# A nanobody against a Lotus japonicus ribosomal protein

A tryptophan on a helix is the landmark of this binding site, which also takes in a short strand and an acidic loop. The target is a ribosomal protein L18e/L15P domain-containing protein from Lotus japonicus, possibly just one domain of it, and the binder is a 118-residue nanobody. All structures and binding outcomes here are computed, not measured.

Target sequence: MTLMKRYVLRLFTSLKYITANVVDRNNGRIVATSSTVEHAMKESLECGRSCNAKAAAIVGEVLARRLKVEGLNEGEGRGIHVNVKKEVEKKGFKNQTKIWAVVNALKNNGVKLVLDDEDDTNSSWPNS

Starting nanobody: EVQLQESGGGLVQAGGSLRLSCAASGSTSSIRSMGWYRQAPGKQREVVAVITRGGFTLYVDSVKGRFTISRDNAKNTVYLQMNSLKPEDTAVYYCNVLSRSRGYSEEWGKGTLVTVSS

Folding the sequences together gives this model.
């Protein structure tokens, strides 16, 4: 089965880390990942008291490079989907700064992102 | 395919306000989100605000409480009301449309310059 939203971006954060995963919804596998907890990245980042927008941007830049290596930076023509409403509601993303740092880094490094929400029931734009 | 027409940029003193407009035409039923991005000299383009098809709005933290994204369904137009402007808001502002029919489509406006003087 080929899904319209095959490749999806999932974000996780706490005060001490940021992780960004791209998941293939066909099989549930993570096809690319980037995280501040990786040894090389952890030593170059200062997430001592909290991970900030700079750390999130580096996570995004690294993820973009890994997606290009996998040939998935355009999601095989579908783009990589992110449900921004759902991501903002996750713990640690309320202020949106980290989400946007990751999103900007991905878009600026050749990743085709589709910014969407869970309510995909309307075909008309904009809804009145 | 969606075409974009931006307007509303200009020069304003710190503390002032501007309203940017972005009119969309063409196949607007396929739009998933519209938004505003900005690029300051020597910096990469960054998100400012996004409004999704379901009406969910998102803002970068530095503009929350000062900027408001909204839409006018009758005109297929998205607005960015920018209040309490700061010199740090100086940038070229770009309208962005993300669409999905069979596949991914992204359209950018030409950009409109906003200059905030102290």
């Amino acid at each position: 089965m080929t899904l319209m939203k095959r490749y999806v971006l999932r974000l996780f954060t706490s005060l001490k880390y940021i992780t960004a995963n791209v998941v293939d919804r066909n099989n549930g596998r993570i096809v690319a990942t980037s995280s501040t907890v990786e040894h090389a990245m952890k030593e170059s980042l200062e997430c001592g008291r909290s991970c900030n927008a700079k750390a999130a941007a580096i996570v995004g830049e690294v993820l973009a490079r890994r997606l290009k290596v996998e040939g998935l930076n355009e999601g095989e023509g579908r783009g990589i989907h992110v449900n921004v409403k759902k991501e903002v509601e996750k713990k640690g993303f309320k202020n949106q700064t980290k989400i946007w740092a990751v999103v900007n880094a991905l878009k600026n490094n050749g990743v085709k992102l589709v910014l969407d929400d869970e309510d995909d029931t309307n075909s008309s734009w904009p809804n009145s | 395919e969606v075409q974009l027409q931006e307007s509303g940029g200009g020069l304003v003193q710190a503390g002032g306000s501007l309203r940017l407009s972005c009119a969309a035409s063409g196949s607007t039923s396929s739009i998933r989100s519209m938004g505003w991005y900005r690029q300051a000299p020597g910096k990469q383009r960054e998100v400012v605000a996004v409004i999704t098809r379901g009406g969910f709005t998102l803002y970068v933290d530095s503009v929350k409480g000062r900027f408001t994204i909204s839409r006018d369904n009758a005109k297929n137009t998205v607005y960015l009301q920018m209040n309490s402007l700061k010199p740090e808001d100086t940038a070229v502002y770009y309208c962005n449309v993300l669409s999905r029919s069979r596949g991914y489509s992204e359209e950018w406006g030409k950009g409109t310059l906003v200059t905030v003087s102290s």

Numbering is sequential along each chain and follows no antibody scheme. At the start, the binder's CDR2 and framework cover the target's helices around that tryptophan, W100, while CDR1 and CDR3 meet the target strand around V114. Substitutions are always in the binder, and each mutant is compared with the parent sequence, the best design so far.

## Mutant 1: R32N/L98T

In CDR1, R32 forms a salt bridge with target D116 but also lies near the positive target K5. In CDR3, L98 rests against target V114 and L115.

Predicted affinity rises sharply, and this becomes the parent sequence. Both new residues only graze the strand, while binder R100 gains a salt bridge with target E118. Smaller side chains may let the loops settle better, or relief of charge repulsion may help; the two effects cannot be separated here.

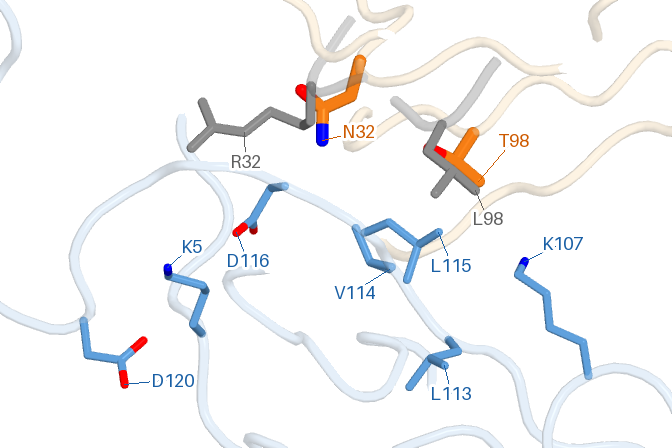
R32N/L98T near target K5, V114, L115 and D116, with old side chains gray, new ones orange and target residues blue. Here and below, any dashes link polar atoms that lie close in one sampled model; the text counts only contacts that most of the models share.

## Mutant 2: G54R/L58K

Both positions are in CDR2. G54 brushes target D117, and L58 lies against target V84, V88 and W100.

Computed binding drops steeply, and no reliable complex emerges. One plausible cause is the cost of burying a charged lysine in a hydrophobic patch, though the arginine may contribute.

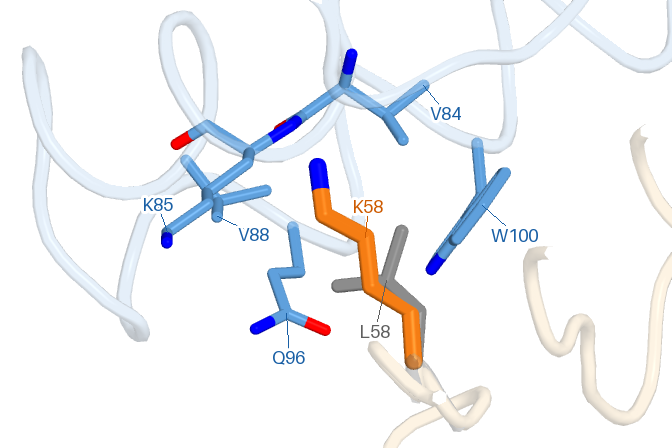
L58K overlaid on the parent's pose, with target V84, V88 and W100.

## Mutant 3: T57I/L58Y/S101D

Of these, only L58 holds a steady contact, with the hydrophobic patch around target W100. T57 is its CDR2 neighbor, and S101 is in CDR3.

The combination is computed to be favorable and becomes the parent sequence. Y58 lies against target Q96 and W100, the pose shifts, and the backbones of binder R45 and G54 gain hydrogen bonds to target N104 and D117, respectively. Tyrosine plausibly suits a site that is part aromatic and part polar. I57 and D101 make no lasting contact, but could act indirectly.

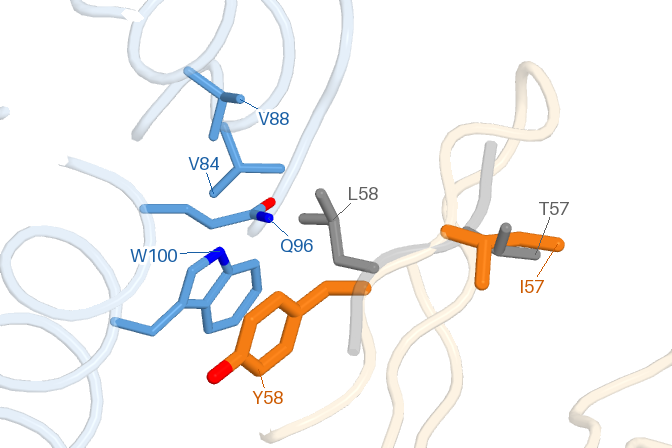
L58Y and T57I, with target V84, V88, Q96 and W100.

## Mutant 4: S33I/S105D

S33 in CDR1 just reaches target L115. S105 in CDR3 skims target R78, G79 and K112 through V114.

The pair is expected to hurt badly. I33 presses against target L115 and D116, D105 loses touch with the target, and the shifted pose breaks the hydrogen bond from binder G54 to target D117. Isoleucine may crowd the strand, so an added contact need not be a benefit.

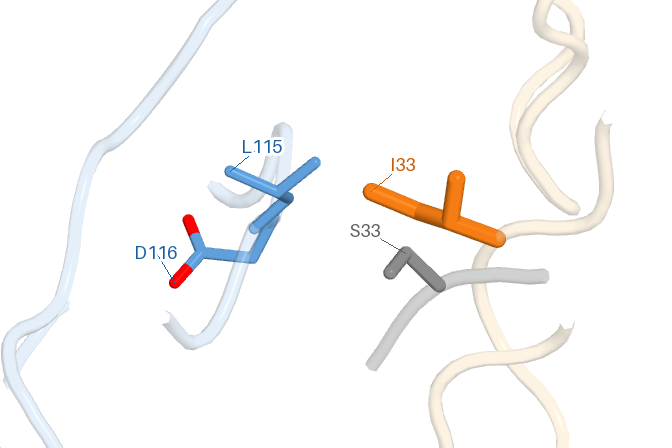
S33I beside target L115 and D116.

## Mutant 5: R53I/G54Y

In CDR2, R53 lightly touches target D117, and the G54 backbone hydrogen-bonds to it.

Predicted affinity falls a long way, and the binder has no dependable placement. Trading a positive charge and a flexible glycine for two bulky, uncharged residues may suit this acidic loop poorly.

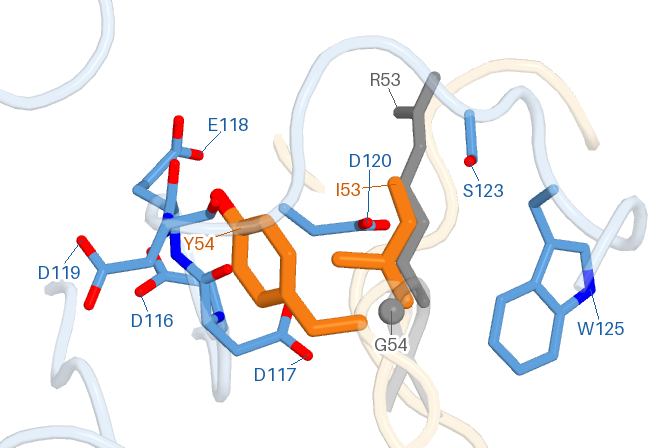
G54Y/R53I overlaid on the parent's pose, with target D116 through D120, S123 and W125.

## Mutant 6: G54V/Y58F

G54 supplies the backbone hydrogen bond to target D117, while Y58 sits against target Q96 and W100.

These substitutions are computed to be strongly unfavorable. V54 touches target D117 without the hydrogen bond, and F58 keeps the tyrosine's partners while adding target V84 and V88. The lost bond or the missing hydroxyl could outweigh the extra hydrophobic contact.

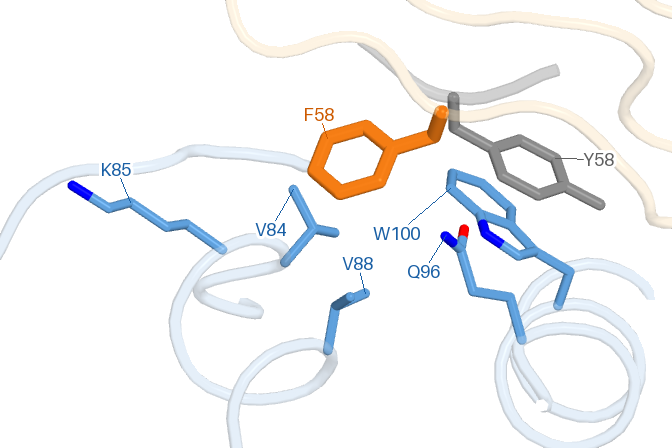
Y58F among target V84, V88, Q96 and W100.

## Mutant 7: I51F/F56Y/N96Y

In CDR2, I51 has no steady partner, and F56 nestles against target V84, K85 and V88. N96 in CDR3 grazes target K107.

Computed binding goes down. The nanobody adopts a different pose, with Y56 against target E70 and G71, Y96 near target V69, and F51 out of contact. A hydroxyl may be unwelcome in the patch that held F56, or the other new rings may disturb the binder's own structure.

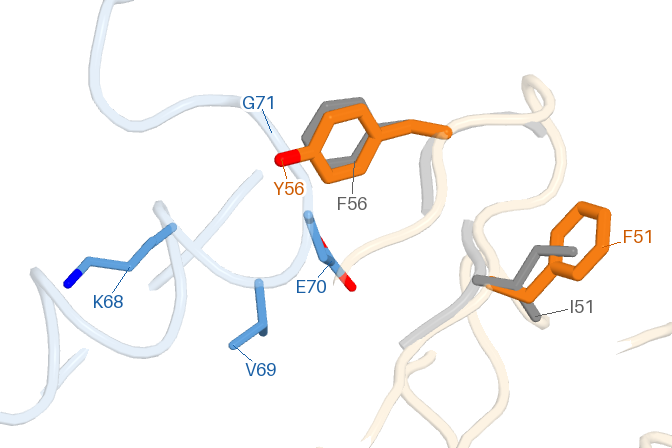
F56Y and I51F near target K68 through G71, with the parent laid onto the new pose.

## Mutant 8: N32R/R53L

N32 now rests on target V114, and R53 makes only a glancing contact with target D117.

Predicted affinity rises, making this the parent sequence. The restored R32 keeps the V114 contact and regains its salt bridge with target D116. L53 lies against target S123 and W125, and binder S33 hydrogen-bonds to the backbone of target L115. Both charge pairing and leucine against tryptophan are plausible gains. The return of arginine also hints that L98T mattered in mutant 1.

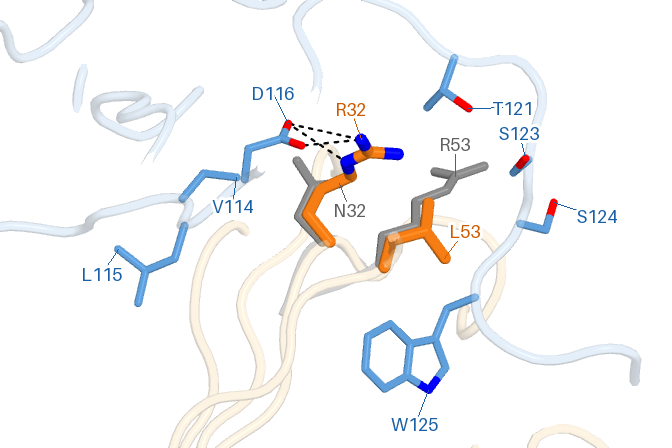
N32R/R53L with target V114, D116, S123 and W125.

## Mutant 9: S29V/G54A/R102N

S29 in CDR1 brushes target S124 and W125, and G54 bonds to target D117. R102 in CDR3 sits near a like charge, target R78.

Computed binding goes down markedly. A54 keeps the backbone bond, but V29 and N102 have no stable contacts. The pose shifts, separating binder T98 from target L113 and breaking the backbone bond between binder G103 and target G77. Those losses may outweigh any relief of repulsion, though their cause is unclear.

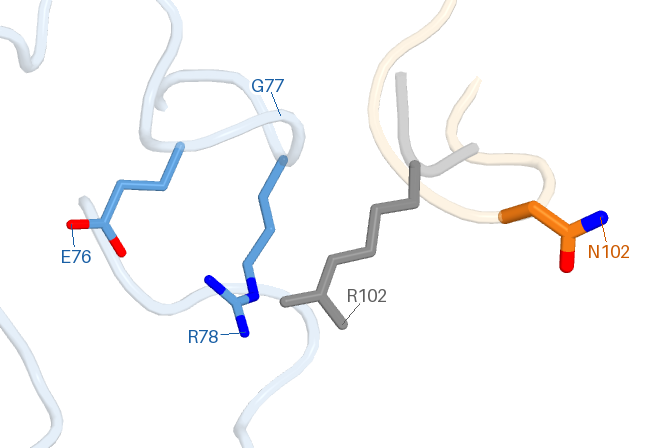
R102N near target E76, G77 and R78.

## Mutant 10: G54K/R102D

The starting contacts are again G54's bond to target D117 and R102's closeness to target R78.

Predicted affinity is essentially unchanged, so the parent sequence stays. K54 preserves the backbone bond and lies along target D117 and E118, while D102 only skims target E76 through R78. Both charges look complementary, yet neither forms a salt bridge. Position 54 can evidently take a long side chain, at least in this pairing.

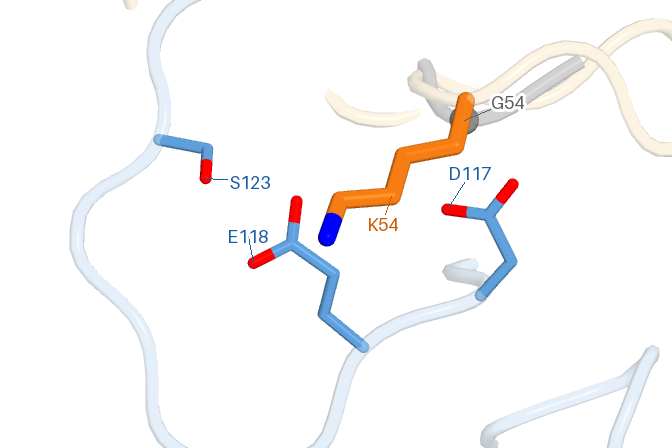
G54K with target D117, E118 and S123.

## Mutant 11: S29A/Y58R/S99F

S29 lightly touches target S124 and W125, Y58 covers target Q96 and W100, and S99 in CDR3 grazes target V114.

The set is expected to hurt severely, and the modelled complex is too uncertain to interpret. As in mutant 2, a positive charge at position 58 is a suspect, although F99 could also crowd the strand.

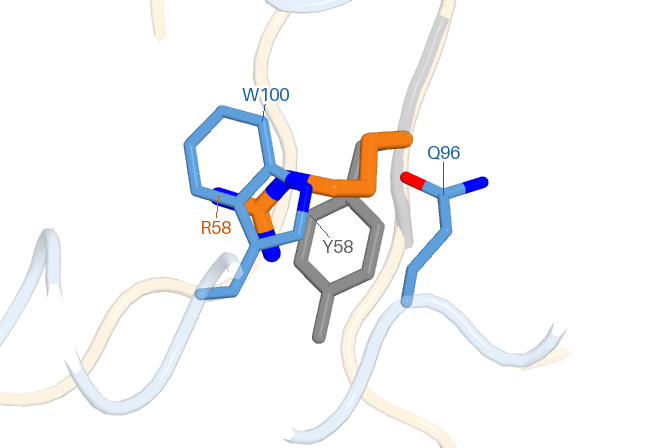
Y58R overlaid on the parent's pose, with target Q96 and W100.

## Mutant 12: Y104S/S105I

Both CDR3 residues make light contact: Y104 with target G77, and S105 with that loop and the neighboring strand.

Computed binding holds about level, and neither substitution is kept. S104 has no steady partner, I105 leans on target G77, R78 and K112, and binder G103 loses its backbone bond to target G77. New packing may simply offset the lost bond.

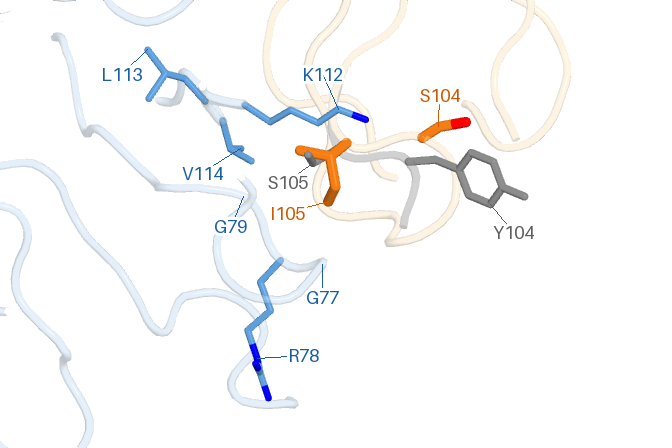
S105I/Y104S with target G77, R78 and K112.

## Mutant 13: Y58W/N96V

Y58 lies against target Q96 and W100, while binder N96 just reaches target K107.

Predicted affinity falls heavily, with no trustworthy pose. Tryptophan may be too large for the space tyrosine fills, but the valine's effect is unknown.

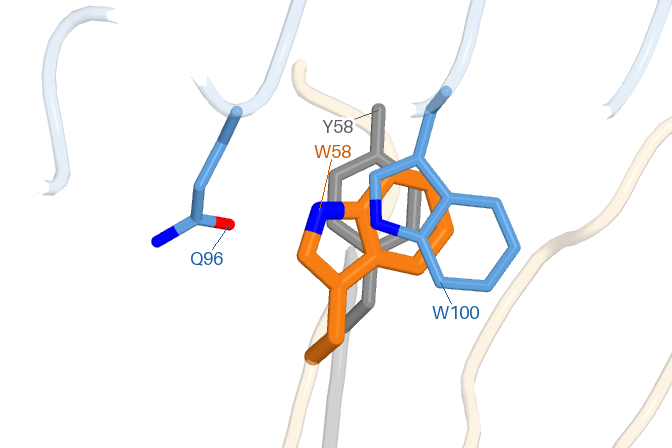
Y58W with target Q96 and W100.

## Mutant 14: L53T/G103E/S105V

L53 contacts target S123 and W125. G103 shares a backbone hydrogen bond with target G77, and S105 skims the loop and strand nearby.

The net computed effect is negligible, and the parent sequence stands. T53 still touches target W125, E103 loses the bond, and V105 rests on target R78, G79 and K112. As in mutant 12, packing at position 105 may compensate.

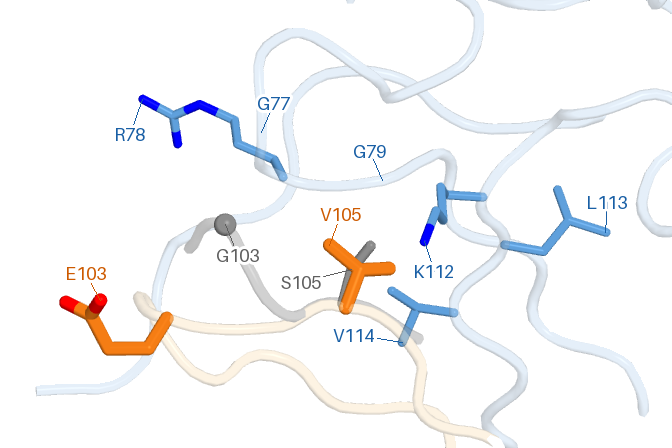
S105V/G103E with target G77, R78, G79 and K112.

## Mutant 15: V50D/Y58W

V50 and Y58, both in CDR2, touch target W100, and Y58 also meets target Q96.

This pair is computed to be highly unfavorable. Both new residues still contact target W100, and W58 even hydrogen-bonds to target Q96. Shielding an aspartate from water against an aromatic ring is probably costly, though Y58W was also part of an earlier large loss.

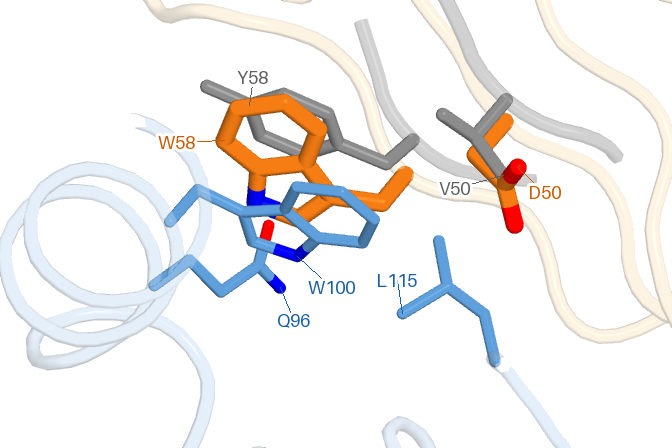
Y58W/V50D with target Q96, W100 and L115.

## Mutant 16: R32H/T98F

R32 touches target V114 and pairs with target D116. T98 lies against target L113 and V114 and hydrogen-bonds to the backbone of target L115.

Computed binding goes down drastically, leaving no credible pose. Histidine is shorter and mostly neutral, while phenylalanine is bulky and lacks a hydroxyl, so both polar links to this stretch are probably lost.

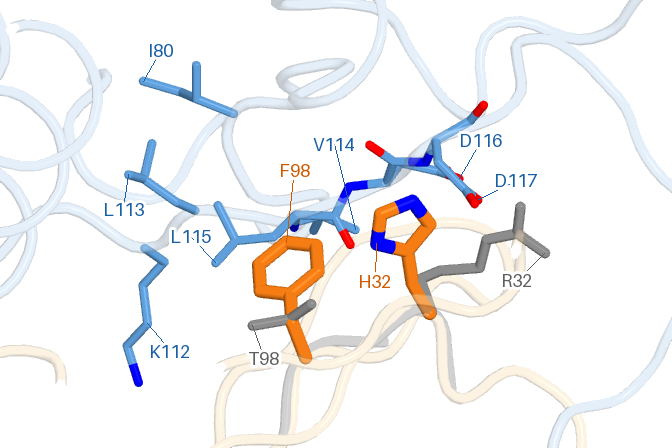
R32H/T98F overlaid on the parent's pose, with target L113 through D116.

## What this target asks of a binder

Mutant 8 is the best design overall, with a confidently modelled interface and much higher predicted affinity than the start. It carries R53L/T57I/L58Y/L98T/S101D.

Final nanobody: EVQLQESGGGLVQAGGSLRLSCAASGSTSSIRSMGWYRQAPGKQREVVAVITLGGFIYYVDSVKGRFTISRDNAKNTVYLQMNSLKPEDTAVYYCNVTSRDRGYSEEWGKGTLVTVSS

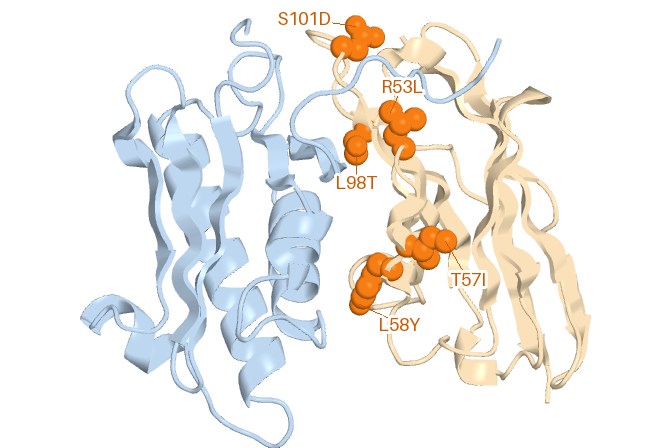
The whole final complex, with the target pale blue, the binder pale orange and side chains that differ from the start as orange spheres.

On the target's helices, the predictions favor uncharged, closely fitting side chains: binder V47, V50 and Y58 around target W100, and binder F56 against target V84 and V88. Binder Y37 and W108 flank target K107, which pairs with binder E106, though these positions are never varied.

Along the target strand, they favor small hydroxyl-bearing residues, binder S33 and T98, that can bond to the backbone of target L115. Just beyond, binder R32 and R100 pair with target D116, binder T52 and the G54 backbone bond to target D117, and binder L53 meets target W125. Binder positions 102 to 105 appear more forgiving, although some changes there accompany large losses.

The predictions argue against charge at binder positions 50 and 58, replacing Y58 with phenylalanine or tryptophan, and bulk at 33 or 98. Glycine is the safest choice at 54, where only lysine appears without a predicted loss. Because every mutant combines substitutions, each of these preferences remains an inference.